User: The target is a bacterial type II toxin-antitoxin PemK/MazF family toxin: MTLKYQPRTRAVLMCRFDGFNEPEMVKTRPVVILAKHKHNSKLVTVVPLSTTAPEKVCVHHHLLSSNPKPGEDKSKQVWAKCDMIYTLSTDRLELFSIRTRQGRQIANACIGEADFESIRDAVRAALSLHQPQSATVNNGALAQKL

The starting design is a 94-residue minibinder: SLRRAYRFLRRYFLRRRNRRNERRNRRRLRRELRRALAAAGISADDAAEYLRMFDRLFDLYRRDRRRRGRSEAATVFIVSYARILARIRRRLRQ

Where does it sit?

Advisor: Binder helices 3 and 4 lie across the target's loops and strands from Lys56 to Trp79, and an acidic helix spanning Glu113 to Asp121. All structures and binding effects here are computed, not measured. Each variant is made from, and compared with, the best design so far, called the template.

User: What does Arg87→Glu do in helix 4?

Advisor: Predicted binding is weaker. Arg87 packs against target Glu117, hydrogen-bonds to Ser118 and forms a salt bridge with Asp121. The variant has no reliable pose, but those acids would plausibly repel glutamate.

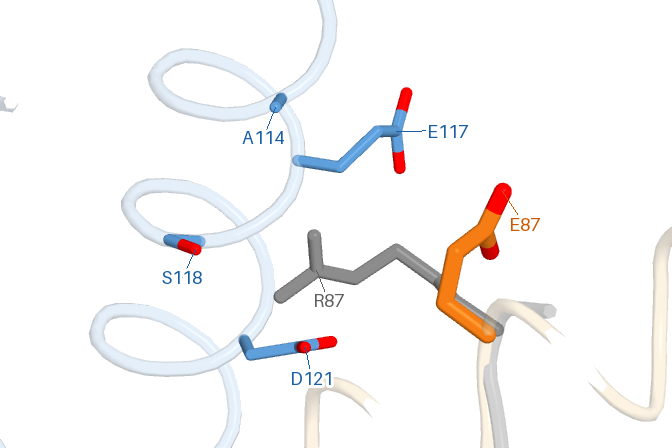
Arg87→Glu overlaid on the template pose near Glu117, Ser118 and Asp121, with the old side chain gray, the new orange and target residues blue. Only one of the repeated predictions is pictured each time, with dashes for its possible hydrogen bonds; a bond that most other predictions lack is treated as absent in the text.

User: And Arg10→Gln + Glu72→Tyr?

Advisor: Predicted affinity falls, and the binder's placement is uncertain. Arg10 in helix 1 has no steady target contact, while Glu72 in helix 4 pairs with target Lys56. Losing that salt bridge may matter, though neither substitution is isolated.

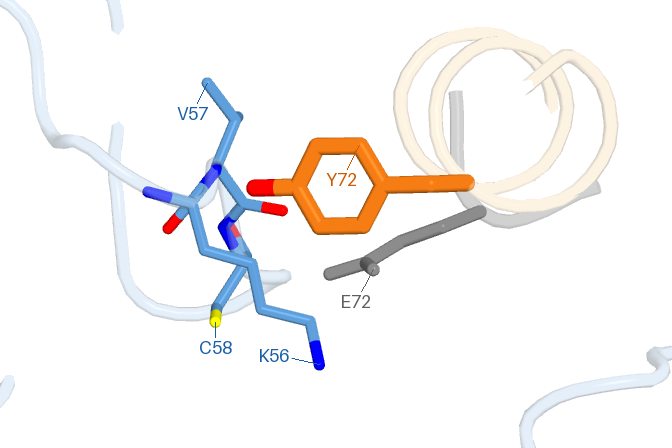
Glu72→Tyr overlaid on the template pose near target Lys56, Val57 and Cys58.

User: What about Leu60→His + Arg83→Gly?

Advisor: The pair weakens predicted binding, leaving no dependable pose. Leu60 rests against target Val57 and Trp79, and Arg83 against Asp121. Histidine adds polarity at a hydrophobic patch and glycine can destabilize helix 4, so either could be responsible.

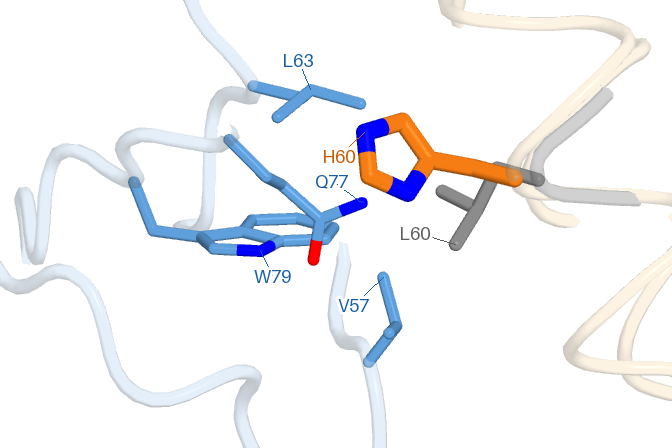
Leu60→His overlaid on the template pose near target Val57 and Trp79.

User: How does Met53→Arg fare in helix 3?

Advisor: Predicted affinity falls. Met53 touches target Ala114, a small nonpolar residue that may be a poor partner for a charged side chain. Arginine's own contacts are unresolved.

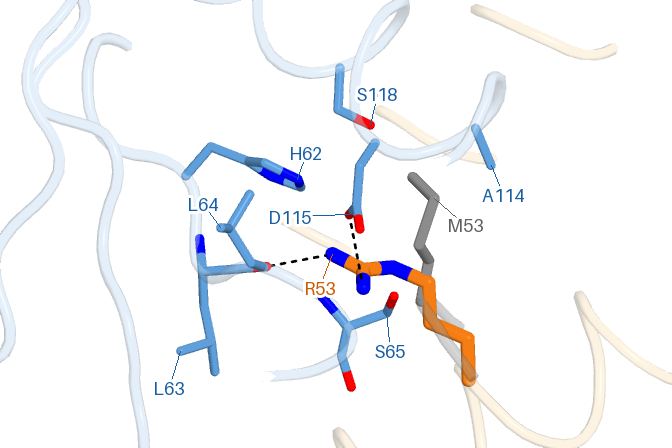
Met53→Arg near target His62, Ser65 and Ala114.

User: And Arg68→Tyr, further along that helix?

Advisor: Binding is predicted to be weaker. Arg68 hydrogen-bonds to the backbone of target Glu55 and lies against Lys56. A rigid ring may not reproduce that reach, although no trustworthy pose emerges.

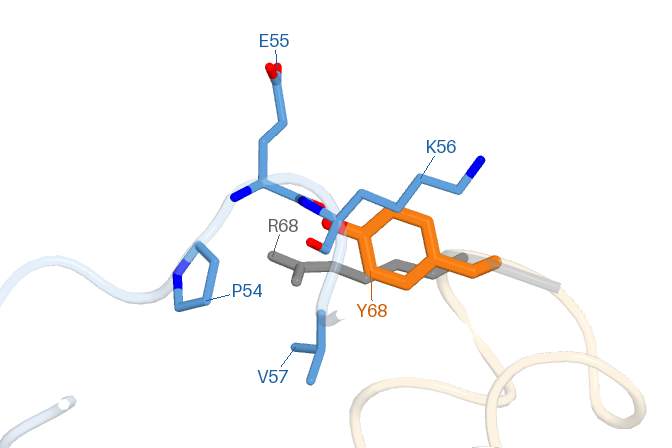
Arg68→Tyr overlaid on the template pose near target Glu55 and Lys56.

User: What happens with Leu60→Val?

Advisor: Predicted affinity is about the same, so the template keeps leucine. The shorter valine retains target Trp79 but loses Val57. The pose shifts and binder Val79 meets target Val59, perhaps compensating.

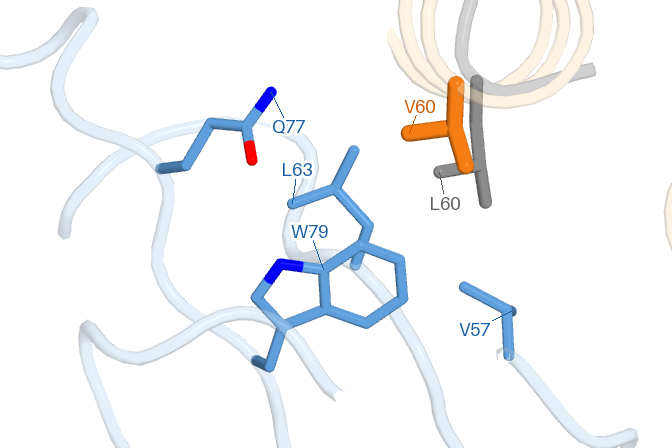
Leu60→Val near target Val57 and Trp79.

User: And Met53→Glu?

Advisor: Predicted binding is weaker, with no settled placement. Since both charges fare worse than methionine, the spot beside target Ala114 probably prefers a nonpolar side chain.

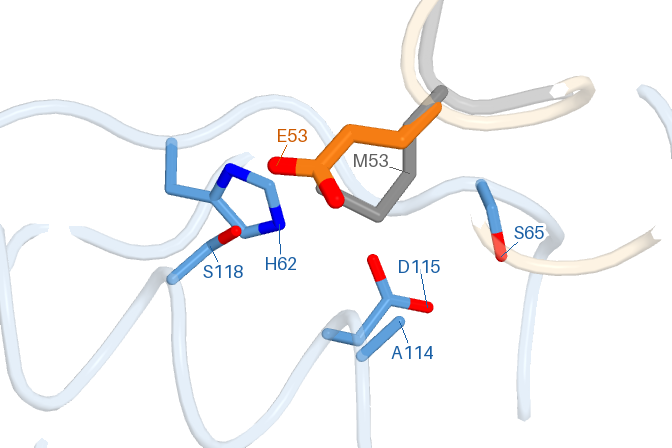
Met53→Glu overlaid on the template pose near target Ala114 and Asp115.

User: What about Glu49→Leu in helix 3?

Advisor: Predicted affinity falls. Despite the nearby negative charge of target Asp115, Glu49 touches Gly112 and Ala114 and hydrogen-bonds to the backbone of Ala114 and Asp115. The new pose is uncertain, but leucine's side chain cannot make those bonds.

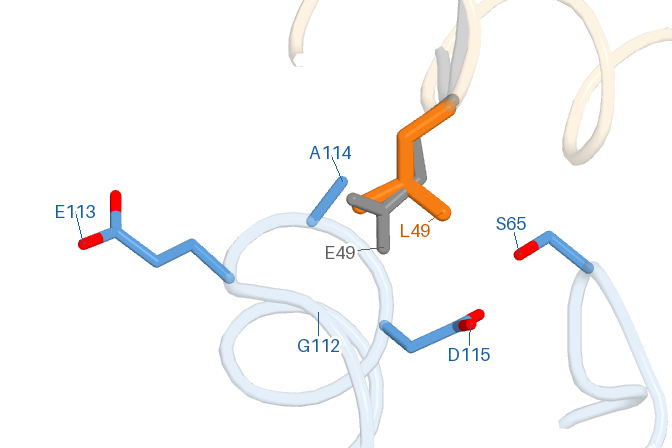
Glu49→Leu overlaid on the template pose near target Gly112, Ala114 and Asp115.

User: And its neighbor, Tyr50→Phe?

Advisor: This weakens predicted binding, and the binder cannot be placed reliably. Tyr50 only packs against target Ala114, so the contacts do not explain why its hydroxyl matters.

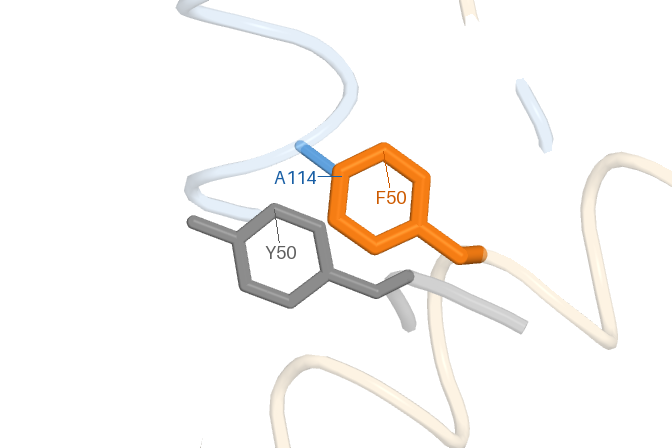
Tyr50→Phe beside target Ala114.

User: How about Arg56→Met?

Advisor: Predicted affinity falls. From helix 3, Arg56 lies against target Leu63 and Ser65 and hydrogen-bonds to the backbone of Leu64, Ser65 and Ser75. Methionine lacks the donor groups, which may explain why no clear pose emerges.

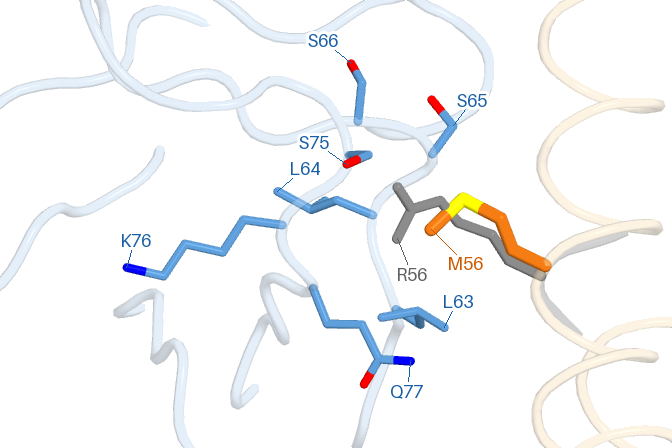
Arg56→Met near target Leu63, Leu64, Ser65 and Ser75.

User: What does Arg10→Gln + Val76→Ile give?

Advisor: Weaker predicted binding, with an unresolved interface. Val76 in helix 4 touches target Val57 and Cys58, whereas Arg10 has no consistent partner. Both variants containing Gln10 fare worse, but neither tests it alone.

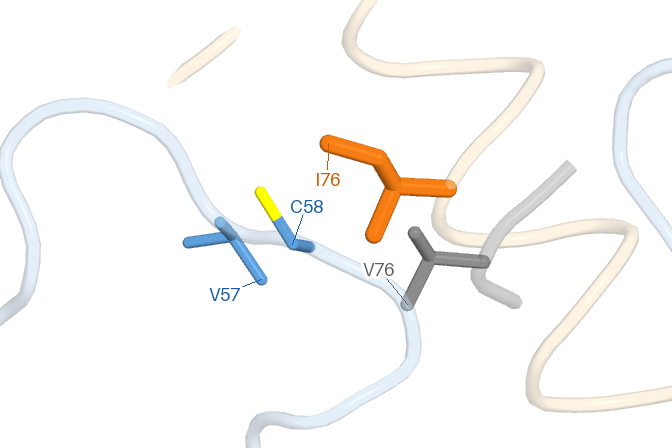
Val76→Ile beside target Val57 and Cys58.

User: And Arg52→Gln in helix 3?

Advisor: Predicted affinity falls, and the pose is doubtful. Arg52 only grazes target Ser65, so its contacts offer little explanation.

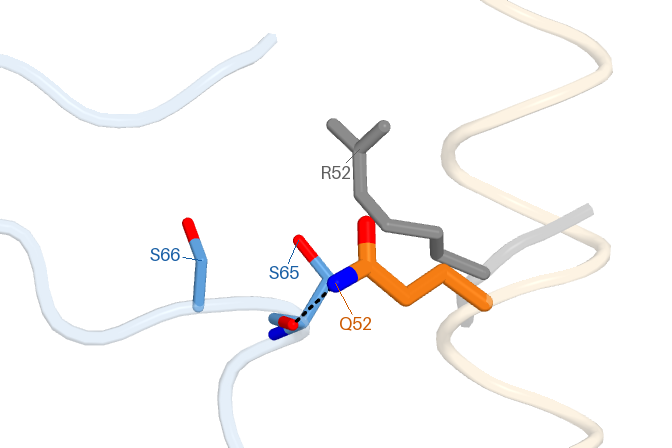
Arg52→Gln near target Ser65 and Ser66.

User: What about Ser80→Lys in helix 4?

Advisor: Predicted binding is far stronger, and this becomes the template. Ser80 has no steady contact, but Lys80 packs against target Val59 and hydrogen-bonds to the backbone of Val59 and His61. Its length probably brings the amine to carbonyls that serine cannot reach. As the pose shifts, binder Leu60 gains target Leu63 and binder Val79 gains target Val59, while Arg56 loses its bond to target Ser65.

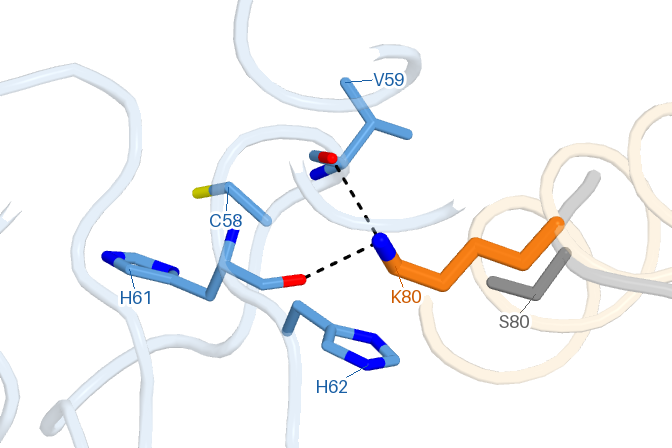
Ser80→Lys near target Val59 and His61.

User: And Glu49→Lys + Lys80→Ile?

Advisor: Predicted affinity falls sharply, and the binder sits differently. Lys49 touches target Ser66 instead of Gly112, Ala114 and Asp115, while Ile80 merely brushes Val57, Cys58 and His61. Both positions lose hydrogen bonds to the target backbone, so both may contribute.

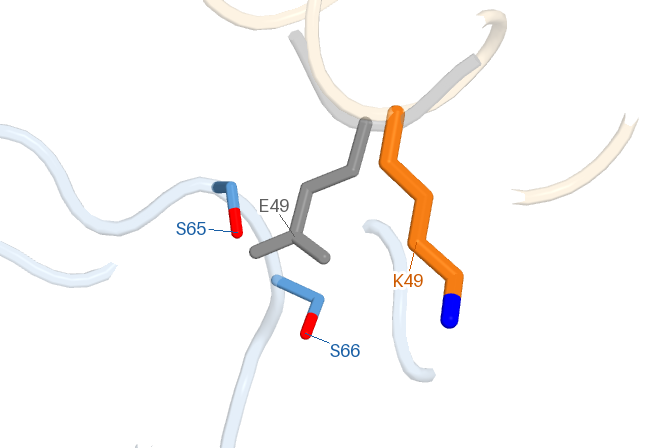
Glu49→Lys near target Ser65 and Ser66, with the template overlaid on the new pose.

User: How does Met53→Leu + Val76→Ile fare?

Advisor: Predicted affinity rises, and both substitutions enter the template. Leu53 keeps target His62 and Ala114 but loses Ser65, and Ile76 keeps Cys58 but loses Val57. Binder Tyr50 gains packing and a hydrogen bond with target Glu113, and Glu49 regains its bond to the Ala114 backbone, while Leu60 and Val79 lose their recently added contacts. The new nonpolar shapes may seat helix 3 better, though neither earns the credit alone.

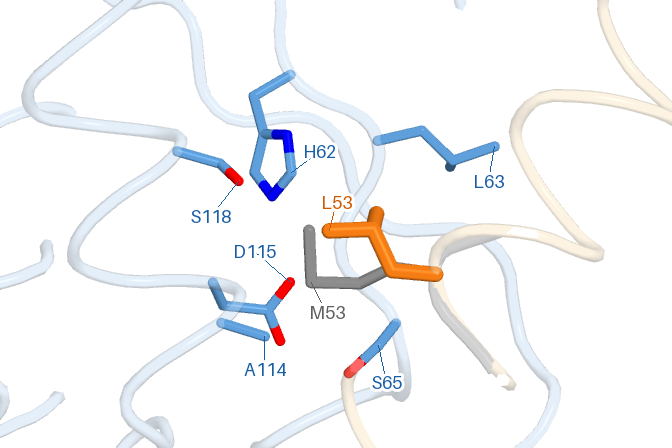
Met53→Leu near target His62 and Ala114, with the previous template overlaid on the new pose.

User: What about Arg87→Gln?

Advisor: Predicted binding is weaker. Glutamine still contacts target Glu117 and Ser118, but a hydrogen bond replaces the Asp121 salt bridge, suggesting that the charge matters. The pose also shifts, separating binder Tyr50 from target Glu113, and new packing elsewhere apparently does not compensate.

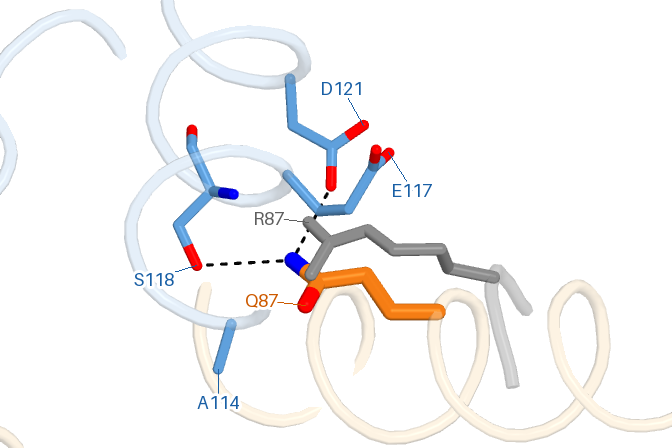
Arg87→Gln near target Glu117, Ser118 and Asp121.

User: And Arg91→Lys in helix 4?

Advisor: Predicted affinity is essentially unchanged, and Arg91 stays. Either residue forms the salt bridge with target Glu113, so a positive charge seems sufficient. Binder Tyr50 loses its packing against that glutamate.

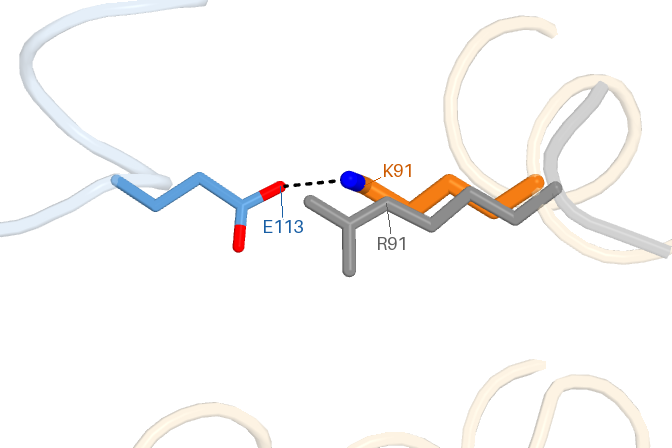
Arg91→Lys beside target Glu113, with the template overlaid on the new pose.

User: What does Leu60→Met do?

Advisor: It weakens predicted binding. Methionine touches target Val57 and Trp79 as leucine does, but the pose shifts and binder Tyr50 no longer packs against target Glu113. Given valine's result, a branched aliphatic shape may fit better here.

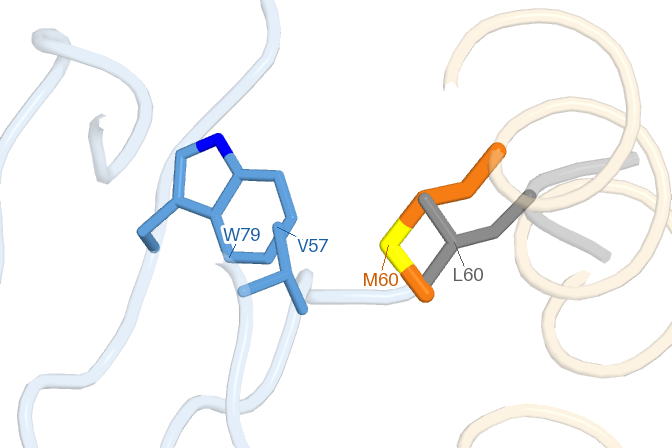
Leu60→Met beside target Val57 and Trp79.

User: Which design is best overall?

Advisor: The one carrying Met53→Leu + Val76→Ile + Ser80→Lys, with a confidently modelled interface and far stronger predicted binding than the start: SLRRAYRFLRRYFLRRRNRRNERRNRRRLRRELRRALAAAGISADDAAEYLRLFDRLFDLYRRDRRRRGRSEAATIFIVKYARILARIRRRLRQ

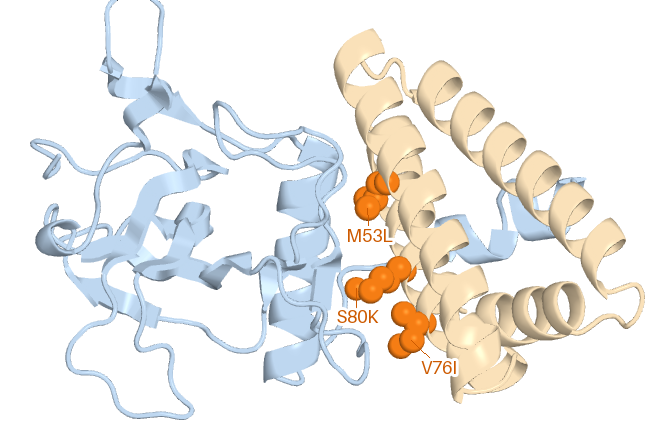
The final complex, with the target pale blue, the binder pale orange and the substituted side chains as orange spheres.

User: So what does this target want from a binder?

Advisor: The predictions favor side chains that hydrogen-bond to its backbone: most clearly Lys80 at target Val59 and His61, then Arg56 at Leu64, Ser65 and Ser75, and Glu49 at Ala114 and Asp115. Along the acidic helix they favor Arg87 facing target Asp121, with Tyr50 and either arginine or lysine at 91 facing Glu113.

Nonpolar residues suit the packing sites: leucine or valine at 60 against target Trp79, and Leu53 with Ile76, supported only as a pair. The predictions also favor keeping Arg52 and Arg68, and less certainly Glu72 and Arg83. They disfavor charge at 53, methionine at 60, losing the positive charge at 87, and replacing the backbone-binding side chains with hydrophobic ones.